Scientist: The target is a GNAT family N-acetyltransferase from Micrococcales, or possibly one domain of it.

Target sequence: MDDAADPCVDSRKRVHHVAAHSGVVSRGVSRTLTVIELDTVNARVAAELAAIHEESATAAYAHISDGPFPRGETRTRWATYTGRVALAQEGGRTIGFVAWHSDELDALYVRPEAAGTGVGTTLINTATNTTHLWVLEANAHARRFYEVRRWRASGAARRVWEGANEVEYRRG

Starting 65-residue minibinder: MRELTEEQYEIAVNGLREDAEEYYKAKGDLEKLKEFLEEFEREIKKAGKYTADSFEAFMKKLYNN

Predicted complex (target, then binder):
Amino acid sequence: MDDAADPCVDSRKRVHHVAAHSGVVSRGVSRTLTVIELDTVNARVAAELAAIHEESATAAYAHISDGPFPRGETRTRWATYTGRVALAQEGGRTIGFVAWHSDELDALYVRPEAAGTGVGTTLINTATNTTHLWVLEANAHARRFYEVRRWRASGAARRVWEGANEVEYRRG
Amino acid sequence: MRELTEEQYEIAVNGLREDAEEYYKAKGDLEKLKEFLEEFEREIKKAGKYTADSFEAFMKKLYNN
């Protein structure tokens, strides 16, 4: 399936994003993409995840947020993450990742230059046992990304900070 | 609750300070920055160690004003 990738899914994200970068759909092009699930998230990998997260969110964020990107929180999140992580790599370069625990999808980020190339779809399908996620209500691009892939809003919502809700999506 | 390793702790503490500085500078409220950092220092000293869950709770204070 050749769909725009969603660079951000983060149930713990505050204020500053999370918007799918949905600009370009790569049609029928075979990419040499390797997907690797990590045994552990060490400090070096955590820094790379944080960089991809920031790059993706900043690209999606530039026109809808009014605060600085929470770089420290993001680095801390990935340095202390204990769930499962799979990387998408092209030519040895990490261009996206998915993170999940138990049956919950925690994050899906794709570098902006790889958005819309099918990487996001490949990554979400790697997290095969996930059945729910939370996405910022205002993030229309991310919501559409999941809806196209057979996720549906459950009707549950939660406040994440003043003026901002997340909504739950479920599949399967 | 799991305890942070020394490396994780340093990353978390430095990250909190960086974010708080950027947040309160952007709002022009350096007095709140000082109050926030002083509260954080007191919590570190009182706890002796930080877990991932307790650090996340404290970070939420920054963004839930």

Where does the binder sit?

Colleague: Its first and third helices lie against the target helix spanning Arg71 to Thr80 and the preceding loop, Asp66 to Pro70. All structures and outcomes here are computed, and no experiment confirms them.

Scientist: Take I11L with Y63F. The binder's Ile11 rests on the target's Arg75 and Ala79, and its Tyr63 on Pro70. I claim this design is predicted to bind better than the start. Do you agree?

Colleague: I disagree; it comes out far worse, with no reliable placement on the target. Leucine branches differently and phenylalanine lacks the hydroxyl, but either change could be responsible.

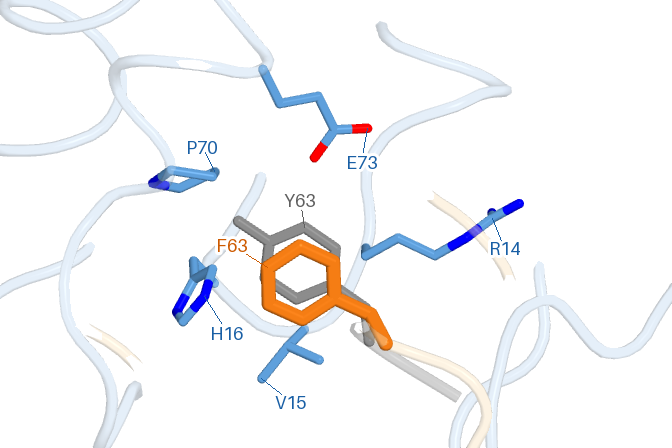
Y63F, laid onto the earlier pose near the target's Pro70 and Glu73, with the old side chain gray, the new one orange and target residues blue. In every panel, a dashed line is a polar contact in that particular model; the text counts only contacts that most of the models share.

Scientist: The binder's Gly15 only grazes the target's Gly72. Does G15N make it stickier in the prediction?

Colleague: No, far less sticky, and its position becomes uncertain. The helices probably approach too closely here to admit an asparagine side chain.

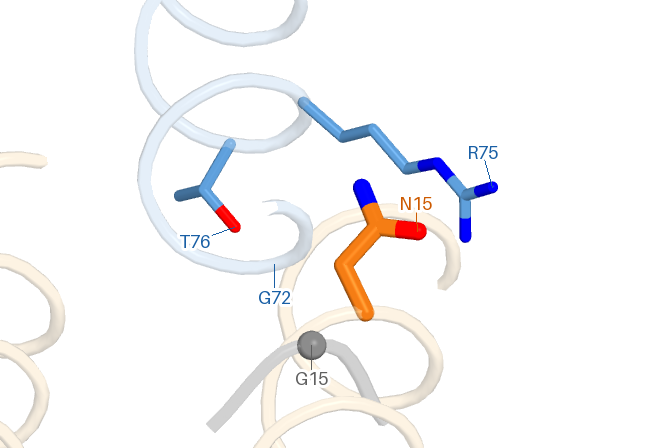
G15N with the target's Gly72, Arg75 and Thr76.

Scientist: The binder's Glu56 brushes the target's Arg12. Is E56K neutral for predicted binding?

Colleague: Yes, about neutral. Lysine finds no lasting contact, and the binder's Arg2 loses its hydrogen bond to the target's Thr80 backbone. Apparently neither that bond nor the glutamate's charge matters much. The start remains the running best.

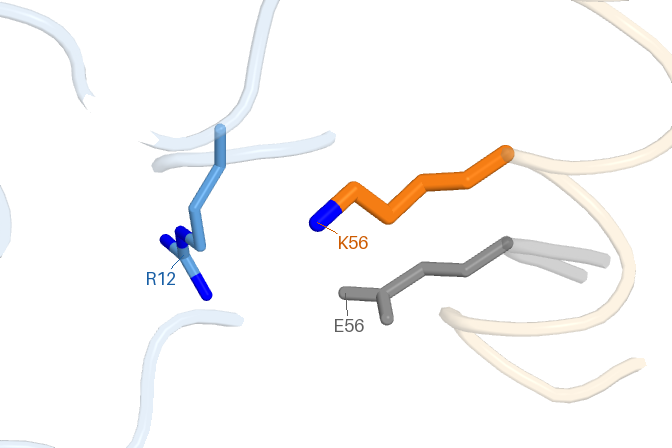
E56K with the target's Arg12.

Scientist: The binder's Asp19 lies against the target's Pro70 and Gly72 and hydrogen-bonds to the backbone of Arg71, Gly72 and Glu73. Is D19V a predicted improvement?

Colleague: No, a large step backward, with no convincing pose. Aspartate seems to cap the target helix, accepting hydrogen bonds from the exposed amides of its first turn. Valine's side chain cannot do that.

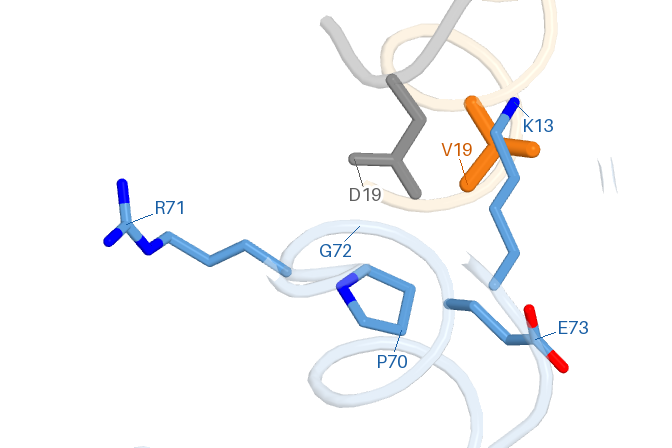
D19V with the target's Pro70, Arg71, Gly72 and Glu73.

Scientist: Now E7A with A12S. The binder's Glu7 skims the target's Ala43, and its Ala12 skims Thr76. Suppose I say predicted binding improves?

Colleague: I disagree; it is far worse, and the binder has no dependable placement. Such faint contacts don't explain that. Serine may suit the helix less well than alanine, but the changes aren't separated.

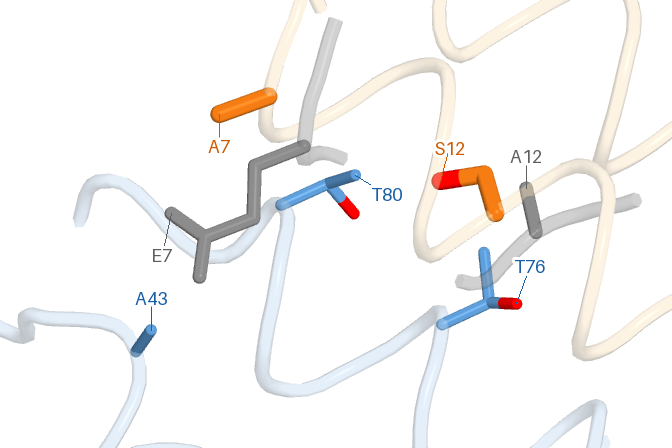
E7A and A12S with the target's Ala43, Thr76 and Thr80.

Scientist: Consider A26W with E56M. The binder's Ala26 has no regular target contact, and Glu56 just reaches the target's Arg12. Is this design modelled as stickier?

Colleague: Yes, much stickier, and it becomes the running best. Trp26 covers the target's Asp66, Gly67 and Pro68, while Met56 settles against Glu73 and Thr76. A broad ring suits an exposed glycine and proline, and methionine can bury surface without putting a negative charge near Glu73. Either or both may supply the gain.

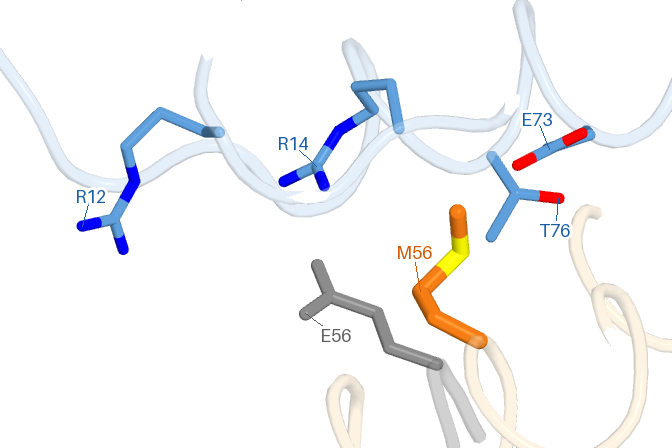
E56M with the target's Arg12, Glu73 and Thr76.

Scientist: On that new running best, the binder's Ile11 still meets the target's Arg75 and Ala79. Is I11H predicted to be neutral?

Colleague: No, it's very detrimental. Histidine makes only glancing contact with Arg75 and Thr76. Its flat, polar ring probably fits poorly where isoleucine meets an alanine methyl and the hydrocarbon stem of an arginine.

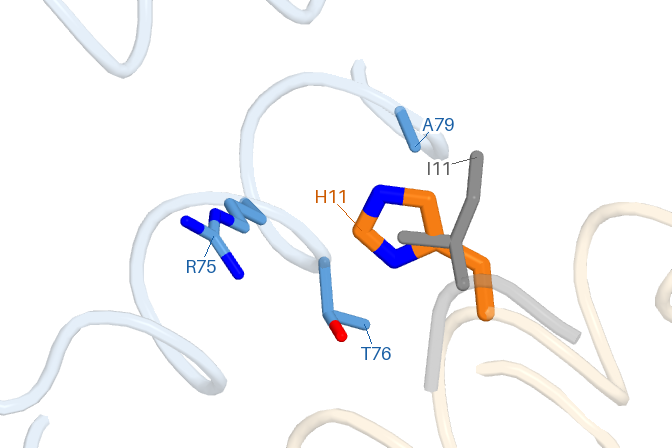
I11H with the target's Arg75, Thr76 and Ala79.

Scientist: The binder's Trp26 spans the target's Asp66 through Pro68. Is W26K expected to improve on the running best?

Colleague: No, it's a step backward. Lysine hardly reaches Gly67 and Pro68, and the binder's Glu22 loses its salt bridge to the target's Arg71. This suggests that covering the loop matters more than offering Asp66 a positive charge.

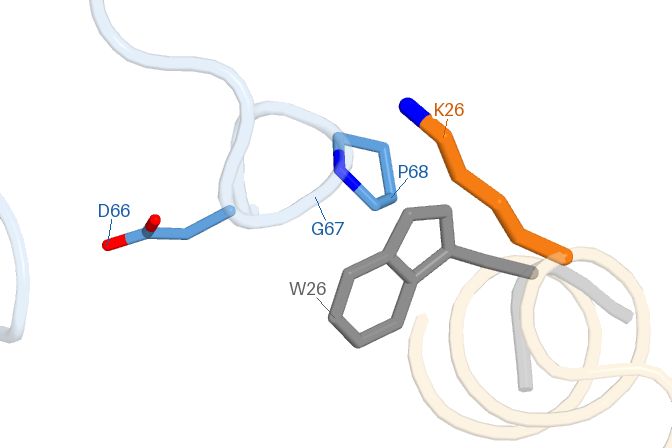
W26K with the target's Asp66, Gly67 and Pro68.

Scientist: Next, Q8L with A12I. The binder's Gln8 hydrogen-bonds to the target's Ala79 backbone and leans on Thr80, while its Ala12 grazes Thr76. My claim is better predicted binding.

Colleague: I disagree; it's worse. Leu8 contacts Ala79 and Ile12 contacts Thr76, but the hydrogen bond goes, as does the contact between the binder's Met56 and the target's Glu73. The added hydrophobic bulk may not repay those losses.

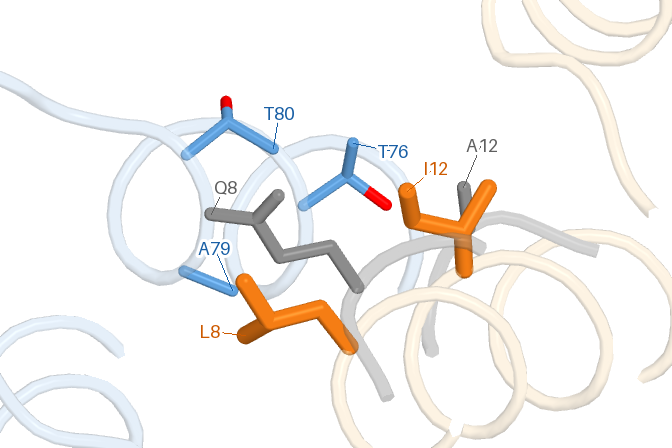
Q8L and A12I with the target's Thr76, Ala79 and Thr80.

Scientist: What about I11L with Y63F on the present running best? The binder's Ile11 sits on the target's Arg75 and Ala79, and its Tyr63 on Pro70. Is that predicted to be stickier?

Colleague: No, less sticky. The binder shifts, Leu11 only skims Arg75, Thr76 and Ala79, and Met56 leaves Glu73. Phe63 keeps the Pro70 contact, which makes leucine's shape the likelier problem, though that isn't isolated.

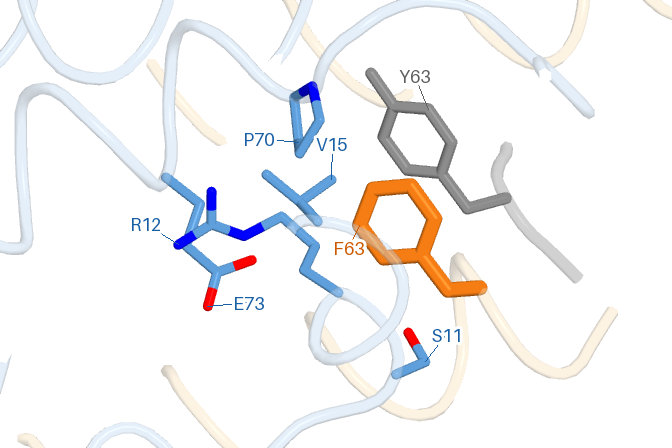
Y63F with the target's Val15, Pro70 and Glu73.

Scientist: Try D19Y with Y23F. The binder's Asp19 bonds to the start of the target helix, and its Tyr23 lightly touches the target's Pro68. Is the pair neutral in the prediction?

Colleague: No, strongly detrimental, with no trustworthy pose. Tyrosine is probably too large to cap the helix as aspartate does. That would agree with the valine result, though Y23F may contribute.

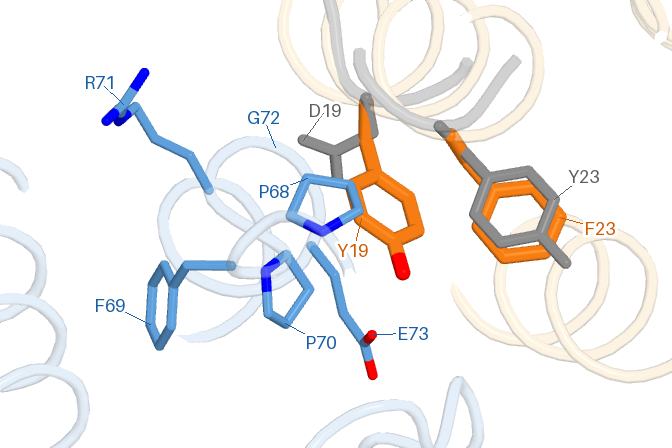
D19Y and Y23F with the target's Pro68 through Glu73.

Scientist: Then E7L with W26F. The binder's Glu7 brushes the target's Ala43, and its Trp26 covers Asp66 through Pro68. Is that a predicted improvement?

Colleague: No, roughly equal, so the running best stays. Leu7 is just as marginal a contact, and Phe26 covers the same loop residues. A smaller aromatic ring seems sufficient, although the changes could offset each other.

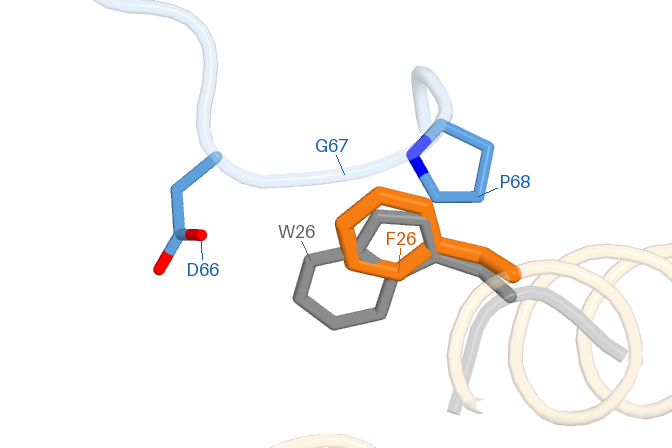
W26F with the target's Asp66, Gly67 and Pro68.

Scientist: Here is I11L with W26E. The binder's Ile11 contacts the target's Arg75 and Ala79, and its Trp26 the loop at Asp66 through Pro68. I propose that predicted binding is better. Agreed?

Colleague: No, it's far worse, and the binder cannot be placed with confidence. Glutamate removes the ring and could repel Asp66, while leucine may loosen the fit at Ala79. Their shares are unclear.

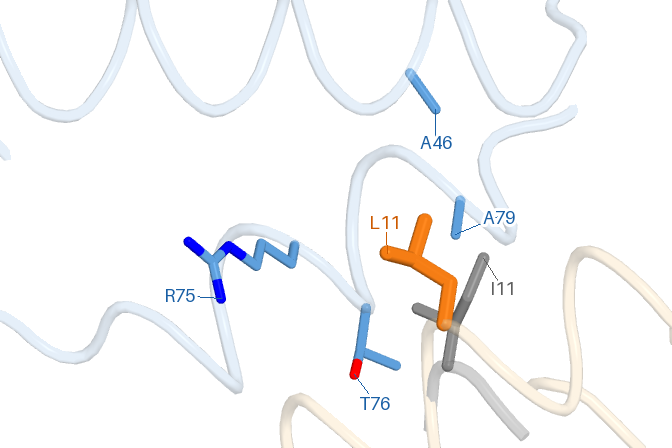
I11L with the target's Arg75, Thr76 and Ala79.

Scientist: Take D19F with M59D. The binder's Asp19 bonds to the target's backbone at Arg71 through Glu73, and its Met59 lies against Glu73. Is this design computed to be stickier?

Colleague: No, far less sticky. Phe19 touches Pro70, Gly72 and Glu73 without the capping bonds, and Asp59 brings a like charge close to Glu73. The binder shifts, pulling its Glu22 off Pro68 and Arg71 and its Met56 off Glu73. Its Ala12 and Leu16 backbones gain hydrogen bonds to Thr76, and Tyr63 gains one to Glu73, but these apparently cannot compensate.

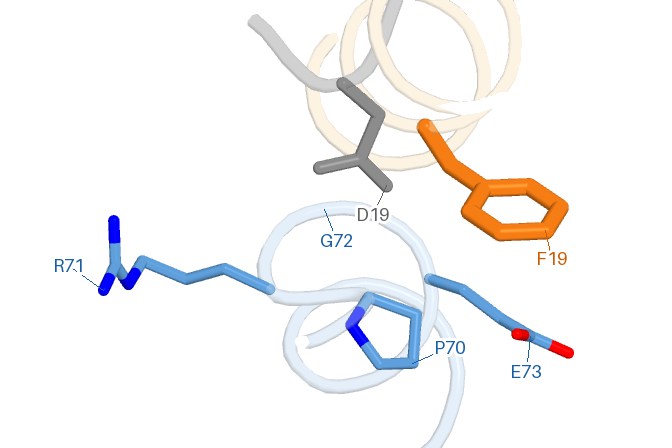
D19F with the target's Pro70, Arg71, Gly72 and Glu73.

Scientist: Now Q8S with E18D. The binder's Gln8 bonds to the target's Ala79 backbone and touches Thr80, and its Glu18 forms a salt bridge with Arg75. Is shortening both predicted to be neutral?

Colleague: No, it's highly detrimental. Ser8 keeps the hydrogen bond but loses Thr80, Asp18 scarcely reaches Arg75, and the binder's Glu22 loses its bridge to Arg71. Reach seems to matter even when polarity is preserved, though neither change can be singled out.

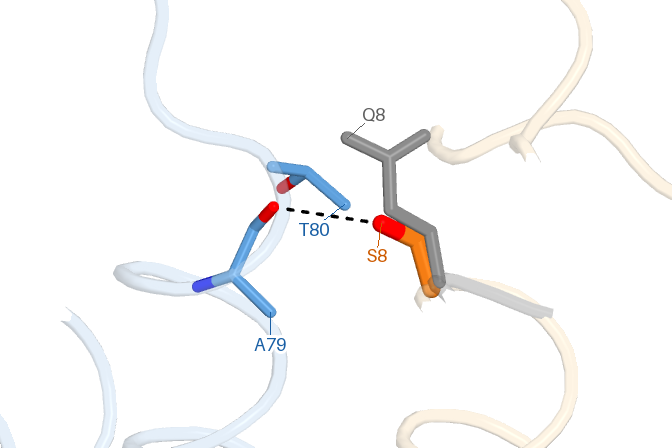
Q8S with the target's Ala79 and Thr80.

Scientist: The binder's Met59 rests against the target's Glu73. Is M59F expected to be an improvement?

Colleague: Yes, a large one, and it becomes the running best. Phe59 spreads across Gly72, Glu73 and Thr76, and the binder's Met56 trades Glu73 for Arg77. The ring probably fills the shallow space that glycine leaves on the target helix. The gain comes despite losing the salt bridge between the binder's Glu22 and Arg71.

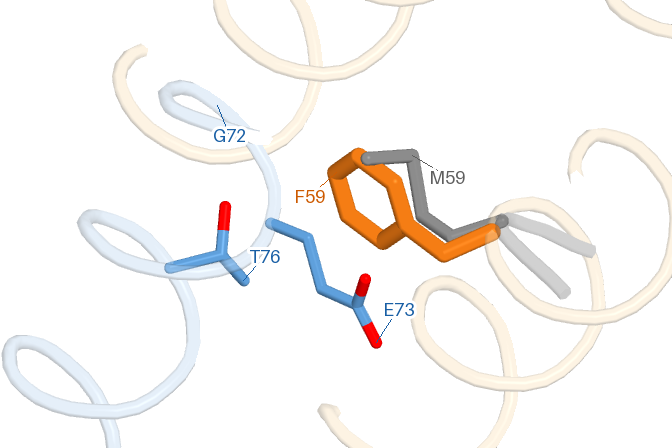
M59F with the target's Gly72, Glu73 and Thr76.

Scientist: From there, M56Q with F59R. The binder's Met56 contacts the target's Thr76 and Arg77, and its Phe59 covers Gly72, Glu73 and Thr76. I claim better predicted binding. Your verdict?

Colleague: I disagree; it's worse. Gln56 only brushes Glu73, and Arg59 contacts Glu73 alone. The binder's Ala52 also leaves Thr80, and its Tyr63 leaves Pro70. An opposite charge beside Glu73 seems a poor substitute for the pair's nonpolar coverage.

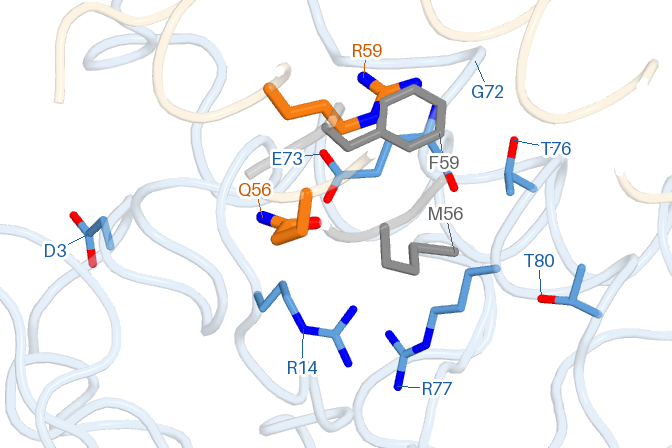
M56Q and F59R with the target's Gly72, Glu73, Thr76 and Arg77.

Scientist: The binder's Glu22 leans on the target's Pro68. Does E22V make it stickier in the prediction?

Colleague: No, about equally sticky, so it isn't kept. Valine also contacts Pro68. With the Arg71 bridge already gone, the charge here probably adds little.

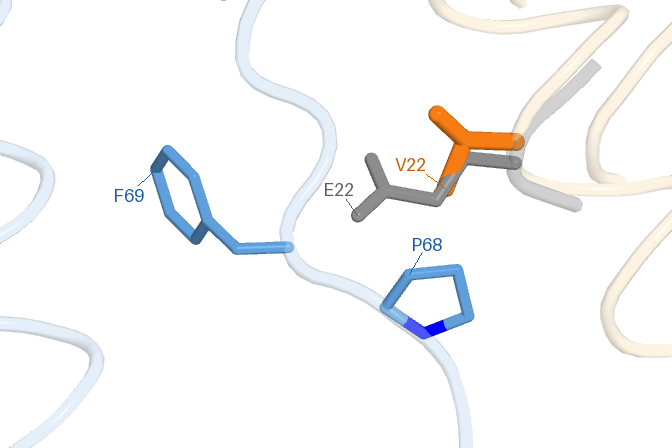
E22V with the target's Pro68 and Phe69.

Scientist: Which design is best overall?

Colleague: The one carrying A26W, E56M and M59F. It is predicted to bind far better than the start, with a confidently modelled interface.

Final sequence: MRELTEEQYEIAVNGLREDAEEYYKWKGDLEKLKEFLEEFEREIKKAGKYTADSFMAFFKKLYNN

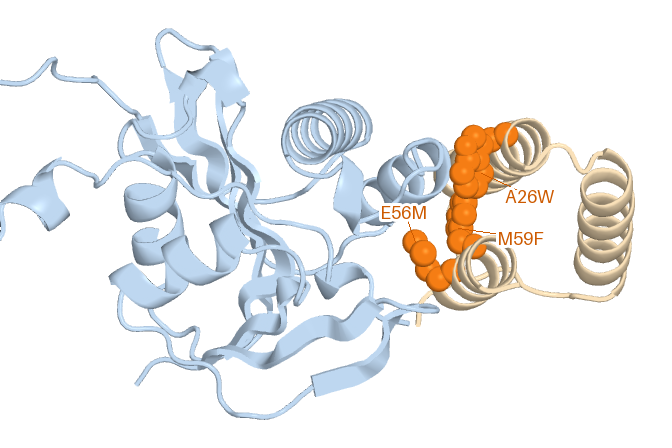
The final complex, with the target pale blue, the binder pale orange and side chains that differ from the start as orange spheres.

Scientist: So what does this target want from a binder?

Colleague: The predictions favor a short polar cap surrounded by close nonpolar packing. In the binder, that means Asp19 at the start of the target helix, Gly15 leaving room beside Gly72, and Ile11 against Arg75 and Ala79. They favor an aromatic ring at binder position 26 over the Asp66 to Pro68 loop, and Phe59 across Gly72, Glu73 and Thr76. With evidence only from paired changes, they also support keeping Met56 against Thr76 and Arg77, Gln8 reaching Ala79 and Thr80, and Glu18 reaching Arg75. Binder position 22 looks more tolerant.

What they disfavor is replacing the capping aspartate, crowding position 15, putting a polar ring at 11, shortening the side chains at 8 and 18 together, or exchanging the rings at 26 and 59 for charged residues, particularly acids near the target's Asp66 and Glu73.